# Side-chain preferences of a minibinder at the strand edge of a DUF192 protein

An exposed β-strand edge poses a double chemical problem: its backbone needs hydrogen-bond partners in the correct register, and the aromatic, aliphatic and charged groups around it each need compatible neighbors. Here the edge belonged to a DUF192 domain-containing protein from Pseudomonadota, and the binder was a 63-residue miniprotein. All structures and binding outcomes below were computed, not measured.

Target sequence: MSDKWDEANRTGQPTQAQVKMESIEVVSGERRHRFMVEVMKTDADRARGLMFRSSMPQDNGMLFDFGQDQMVTMWMKNTYLSLDMVFIFADGRIHRIESRTEPQSEKTIASGVPVRAVLELNANVASRLNLKPGDKIVHPMFR

Starting binder sequence: MRVFIGFRGKTLDIRVYDDEGNEIYYSYRRIKDNSLEAVERYLEEAKKEVEKFEKEYLERLKQ

In the starting model, the binder's first strand ran antiparallel to the target, with Met1, Val3, Ile5 and Phe7 forming backbone hydrogen bonds to target Lys77, Trp75, Thr73 and Met71, respectively. On the opposite face of that strand, binder Arg2 formed a salt bridge with target Glu120, and Phe4 lay against a hydrophobic patch that included target Phe64 and Phe66. The binder's helix covered target Trp75. Each mutant was made from, and compared with, the best design so far, termed the incumbent.

## The paired strand, the helix and the adjoining loop

The I5L mutant was predicted to bind about as well as the incumbent, the starting design. Binder Ile5 had paired with target Thr73 through its backbone, an interaction that leucine can also make. The mutant could not be placed reliably on the target, so its contacts were unknown, and it was not retained.

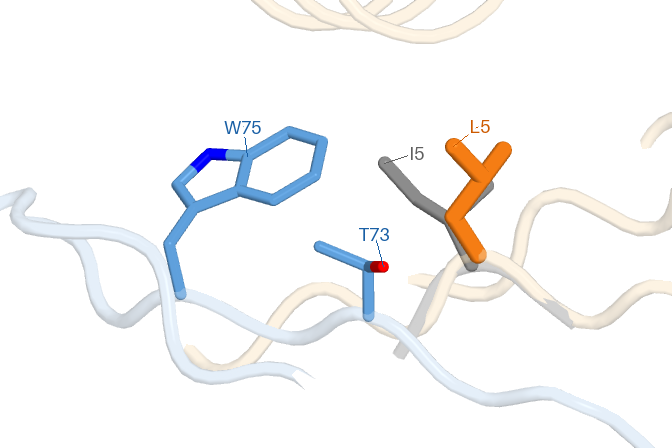
I5L beside target Thr73 and Trp75, with the old side chain in gray, the new one in orange and target residues in blue. Only one of the repeated predictions is pictured each time, with dashes for its possible hydrogen bonds; the text follows the consensus of the predictions, so the two can differ.

E54F left the predicted hold on the target roughly as it was. Glu54, in the binder's helix, had formed a salt bridge with target Lys77 and a hydrogen bond with Asn78. A phenylalanine side chain can make neither, but no dependable model of the complex emerged to show the consequences. The starting design remained the incumbent.

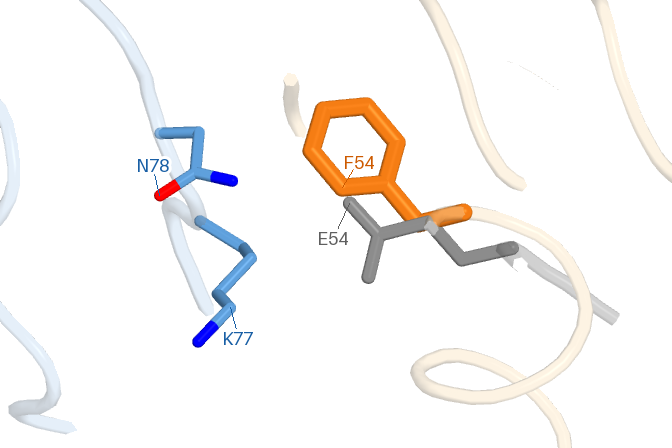
E54F with target Lys77 and Asn78.

Carrying E20Y, the binder was predicted to bind better than the incumbent. Glu20, in the loop after the binder's second strand, had touched target Leu50 and hydrogen-bonded to the backbone of Arg53. Tyr20 instead rested against target Pro14. Aromatic rings pair well with proline, and the added nonpolar contact may have outweighed the lost hydrogen bond. This mutant became the incumbent.

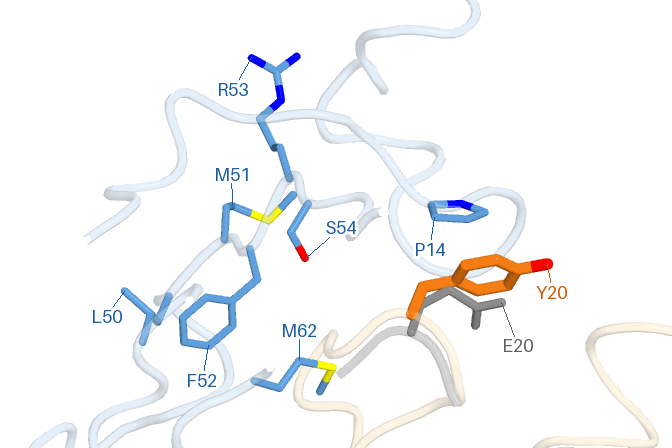
E20Y among target residues including Pro14, Leu50 and Arg53.

When E54F was modeled again, now alongside Tyr20, the complex was strongly destabilized. Once more, its geometry was too uncertain to interpret. Loss of the polar links from binder Glu54 to target Lys77 and Asn78 was a plausible cause, although the earlier neutral result showed that the cost depended on the background. Glu54 was kept.

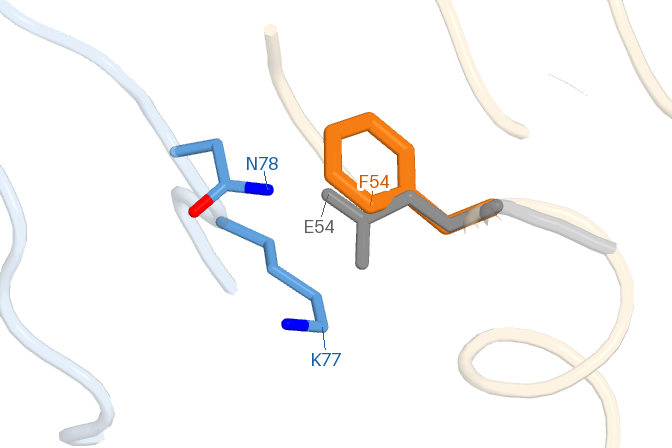
E54F near target Lys77 and Asn78, with the mutant laid onto the earlier design's pose.

The I5L/F7V mutant was a far stronger predicted binder than the incumbent. Both positions in the first strand kept their backbone bonds, to target Thr73 and Met71. The binder shifted, bringing its Leu43 against target Trp75, while its Glu51 left that ring and its Arg2 left target Met74. The new side chains may have allowed better seating, but neither could be credited alone: I5L had been neutral in an earlier background, and F7V was never tested singly. Both were carried forward.

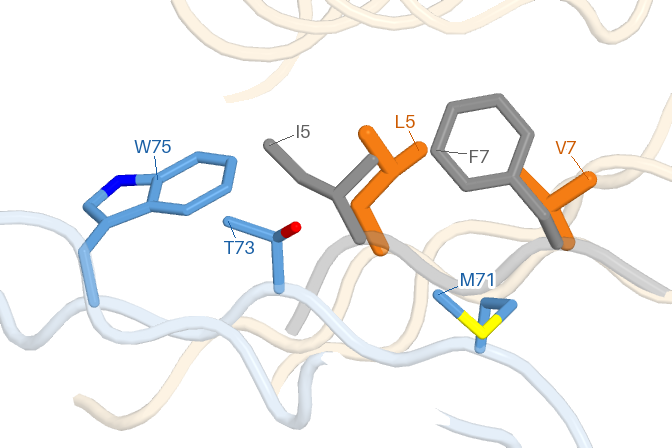
I5L/F7V opposite target Met71, Thr73 and Trp75.

## The loop facing target Arg53

Y20E/R29K loosened the predicted hold relative to the incumbent. Binder Tyr20, which by then lay against target Leu50 and Arg53, gave way to a glutamate that only grazed the surface. In the third strand, Arg29 had contacted target Trp5 and Asn9, whereas Lys29 found no lasting partner. The binder also moved, separating its Tyr17 from target Met40 and its Asp19 from target Arg53. Either mutation could have contributed, and both were discarded.

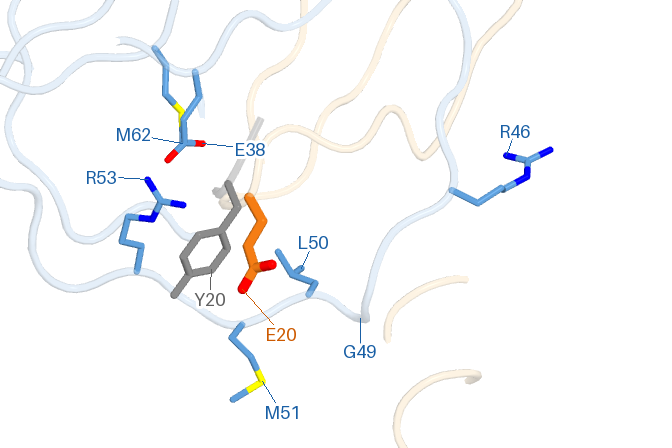
The Y20E site of the double mutant, with target residues including Leu50, Met51, Arg53 and Met62.

With Y20E alone, the binder was predicted to bind worse than the incumbent. In a shifted pose, binder Glu20 formed a salt bridge with target Arg53, replacing the tyrosine's contacts with Leu50 and Arg53. An exposed ion pair competes with water and apparently did not repay the lost ring contacts. This agreed with the earlier gain from E20Y, and Tyr20 stayed.

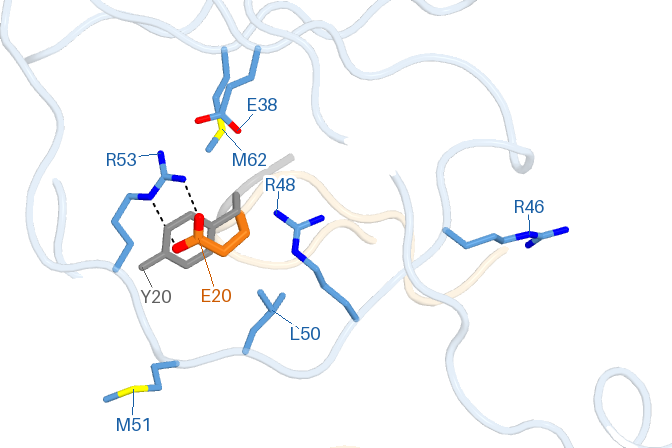
Y20E with target residues including Leu50, Met51 and Arg53.

## Contacts around target Gln68, Trp75 and Trp5

Modeling R8N/L43F destabilized the complex. Arg8, in the binder's first strand, had hydrogen-bonded to target Gln68 and Gln70; the shorter Asn8 still touched both but bonded to the backbone of Asp69 instead. In the helix, Phe43 met the same target residues as Leu43, namely Thr73, Trp75 and Thr108. The altered hydrogen bonds or the bulkier ring could have been responsible, and neither mutation was kept.

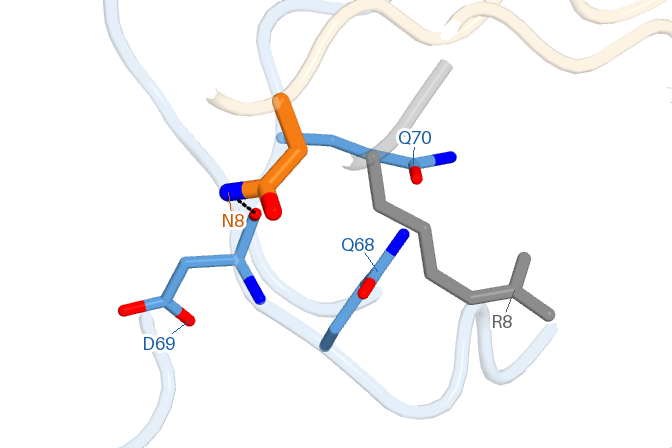
The R8N site with target Gln68, Asp69 and Gln70.

The V3L mutant was a weaker predicted binder than the incumbent. Leu3 preserved the backbone bond and side-chain contact with target Trp75, but the binder shifted. Its Glu51 gained contact with Trp75 and a salt bridge to target Lys77 while approaching the like-charged target Glu106. Binder Arg8, Tyr17 and Leu43 lost contact with target Gln70, Met40 and Trp75, respectively. The longer side chain probably disturbed the surrounding fit, and Val3 was retained.

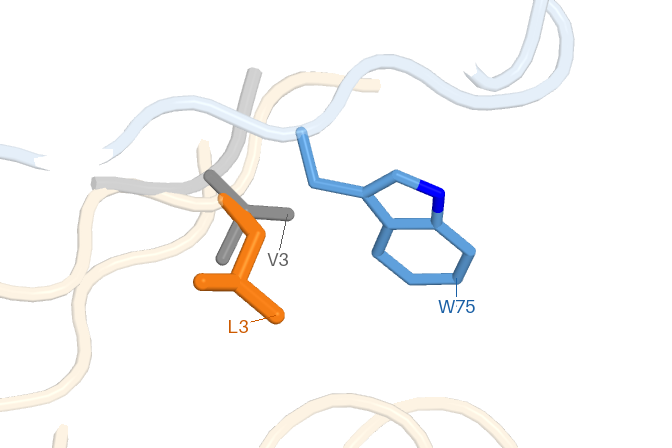
V3L beside target Trp75.

R29F left the modeled hold much looser than the incumbent's. Binder Arg29 had lain against target Trp5 and Asn9; Phe29 kept Trp5 but exchanged Asn9 for the target's Met1, while binder Tyr28 picked up Asn9. Arginine may better suit a surface that is partly aromatic and partly polar, although these contacts did not explain so large a loss. The mutation was rejected.

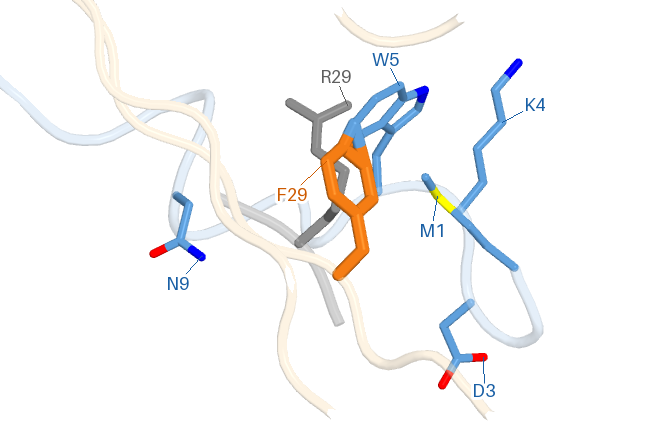
R29F with target residues including Met1, Trp5 and Asn9.

Carrying V3T, the binder was expected to bind less well than the incumbent. Thr3 maintained both interactions with target Trp75, but the pose changed and binder Met1 no longer rested against target Lys77. Threonine resembles valine in shape but puts a hydroxyl in place of a methyl. Together with V3L, this suggested a preference for a side chain that is both compact and nonpolar, so Val3 stayed.

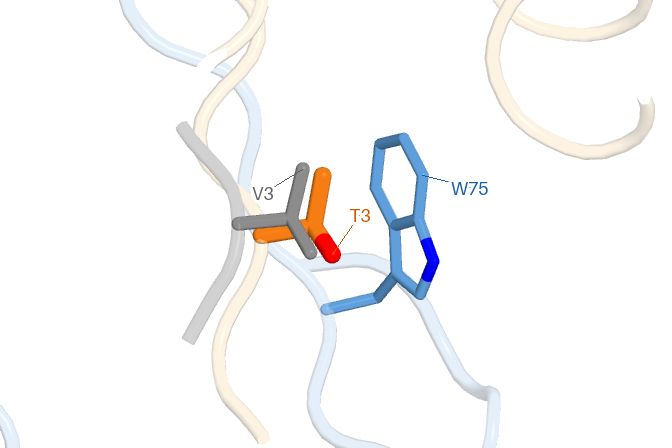
V3T beside target Trp75.

## The helix and the third strand

When Y42A/E54Q was modeled, the complex was greatly destabilized. In the binder's helix, Tyr42 had contacted target Lys4, and Glu54 had engaged target Lys77 and Asn78. Alanine removed the ring, and glutamine removed the charge needed for a salt bridge. With no trustworthy pose and no matching single mutants, the loss could not be assigned to either change. The incumbent stood.

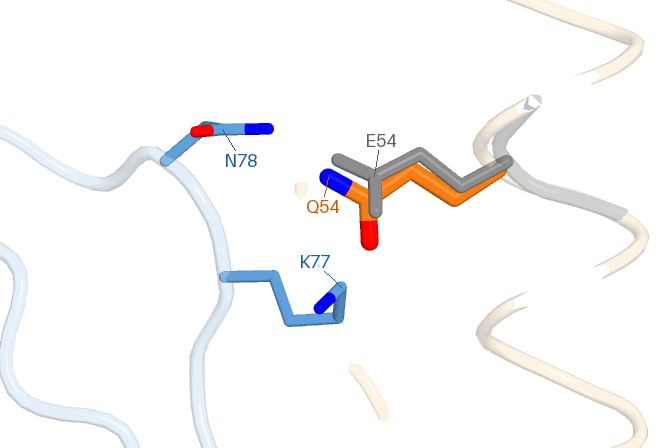
The E54Q site near target Lys77 and Asn78, with the mutant laid onto the earlier design's pose.

The S27L mutant was predicted to be a weaker binder than the incumbent. Ser27, in the binder's third strand, had only brushed target Arg10 and Thr11, whereas Leu27 reached Trp5 and Glu7. Binder Glu49 also gained contact with target Trp5, but Asp18 lost target Leu50. The new contacts may have been a poor trade, particularly with leucine beside a charged group, and the mutation was dropped.

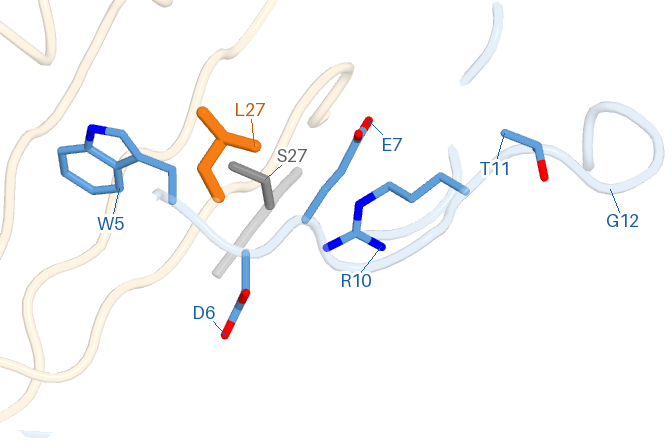
S27L with target residues including Trp5, Glu7, Arg10 and Thr11.

## Both faces of the paired strand and the overlying helix

G6L tightened the predicted hold on the target. Binder Gly6, lacking a side chain, had made only marginal contact with target Gln70 and Met71. With some repositioning of the binder, Leu6 settled against target Phe66, Gln70 and Val72. It probably filled unused space and extended the hydrophobic contact begun by binder Phe4; leucine also favors strand geometry more than glycine does. This mutant became the incumbent.

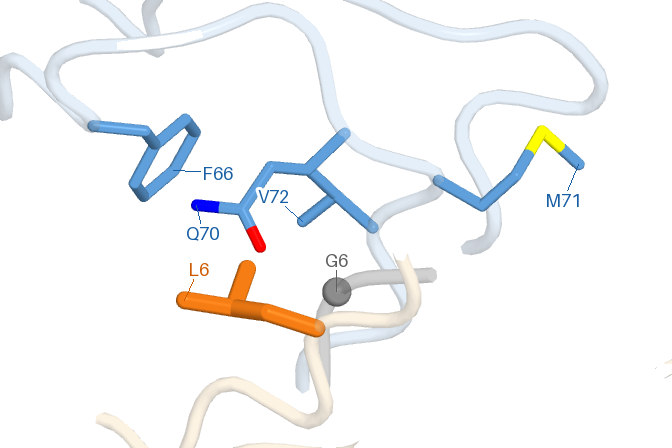
G6L with target Phe66, Gln70, Met71 and Val72.

With Y42F, the binder was computed to bind worse than the incumbent. In this background, neither tyrosine nor phenylalanine at this helix position contacted the target consistently, and the only change was a new contact between binder Leu5 and target Thr73. The interface therefore offered no explanation for the cost of removing the hydroxyl. Tyr42 was kept.

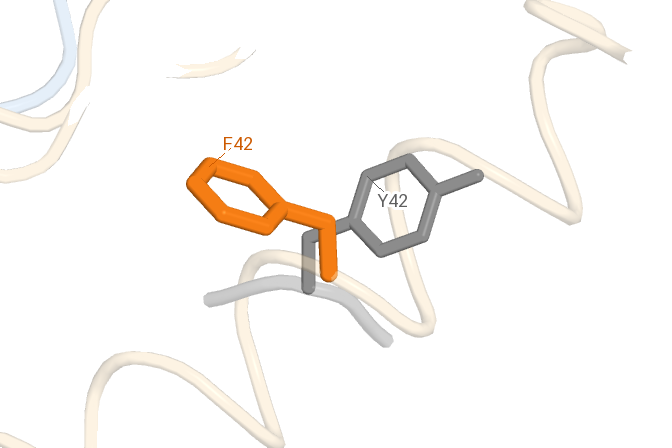
Y42F, with no target residue close enough to be drawn.

R8I markedly destabilized the modeled complex. Binder Ile8 still touched target Gln68 and Gln70 but could not reproduce the arginine's hydrogen bond to Gln68. The binder shifted, parting its Phe4 from target Val72 and its Leu6 from target Gln70, and its Asp19 lost a hydrogen bond to the backbone of target Arg53. Consistent with R8N/L43F, this polar site appeared to favor a long hydrogen-bond donor, and Arg8 stayed.

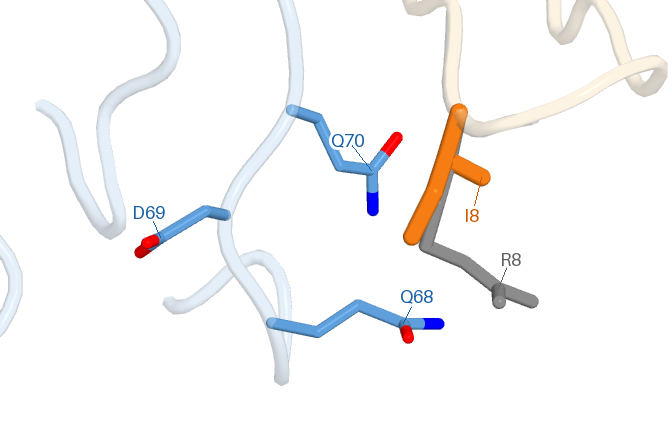
R8I near target Gln68, Asp69 and Gln70, with the old binder laid onto the new pose.

The E51D mutant was a stronger predicted binder than the incumbent. Glu51, in the binder's helix, had scarcely reached target Lys77, whereas Asp51 formed a salt bridge with it. The shorter side chain may have held the same charge in a better position, apparently outweighing a lost contact between binder Phe4 and target Val72. The mutation was retained.

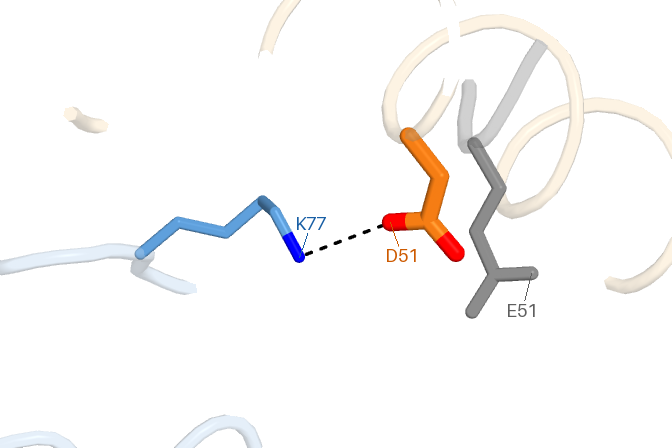
E51D beside target Lys77.

## Preferences of the site

The best design carried I5L/G6L/F7V/E20Y/E51D. It was predicted to bind far better than the starting design, with a confidently modeled interface.

Final binder sequence: MRVFLLVRGKTLDIRVYDDYGNEIYYSYRRIKDNSLEAVERYLEEAKKEVDKFEKEYLERLKQ

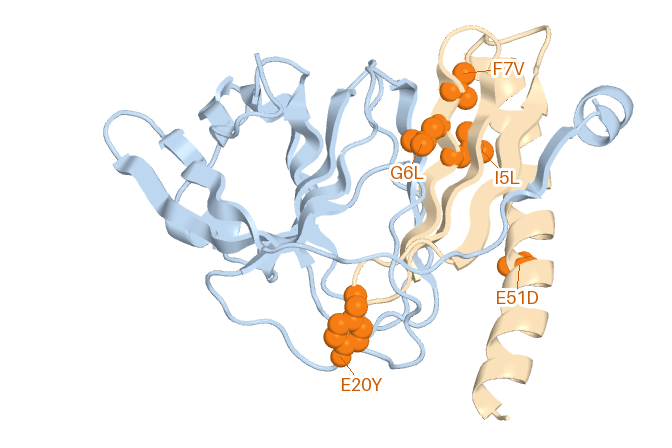
The final complex, with the target in pale blue, the binder in pale orange and the side chains that differ from the start as orange spheres.

The predictions favored a binder strand paired through positions 1, 3, 5 and 7 with the target edge from Lys77 to Met71. Compact, nonpolar Val3 suited target Trp75, which was also covered by binder Leu43, Lys47 and Val50, and Leu5 and Val7 were favored as a pair. On the other face, binder Phe4 and Leu6 covered the hydrophobic patch around target Phe66, while Arg2 bridged to target Glu120.

Around this core, the models favored binder Arg8 at target Gln68 and Gln70, aromatic Tyr20 against target Met51 and Arg53, Arg29 at target Trp5, and acidic Asp51 and Glu54 at target Lys77. They argued against leucine or threonine at binder position 3, glycine at 6, glutamate at 20 and phenylalanine at 42, and, less conclusively, against removing the charge at 54. Added hydrophobicity was favored at the nonpolar patch beside position 6, but not on the more polar surfaces facing positions 8, 27 and 29.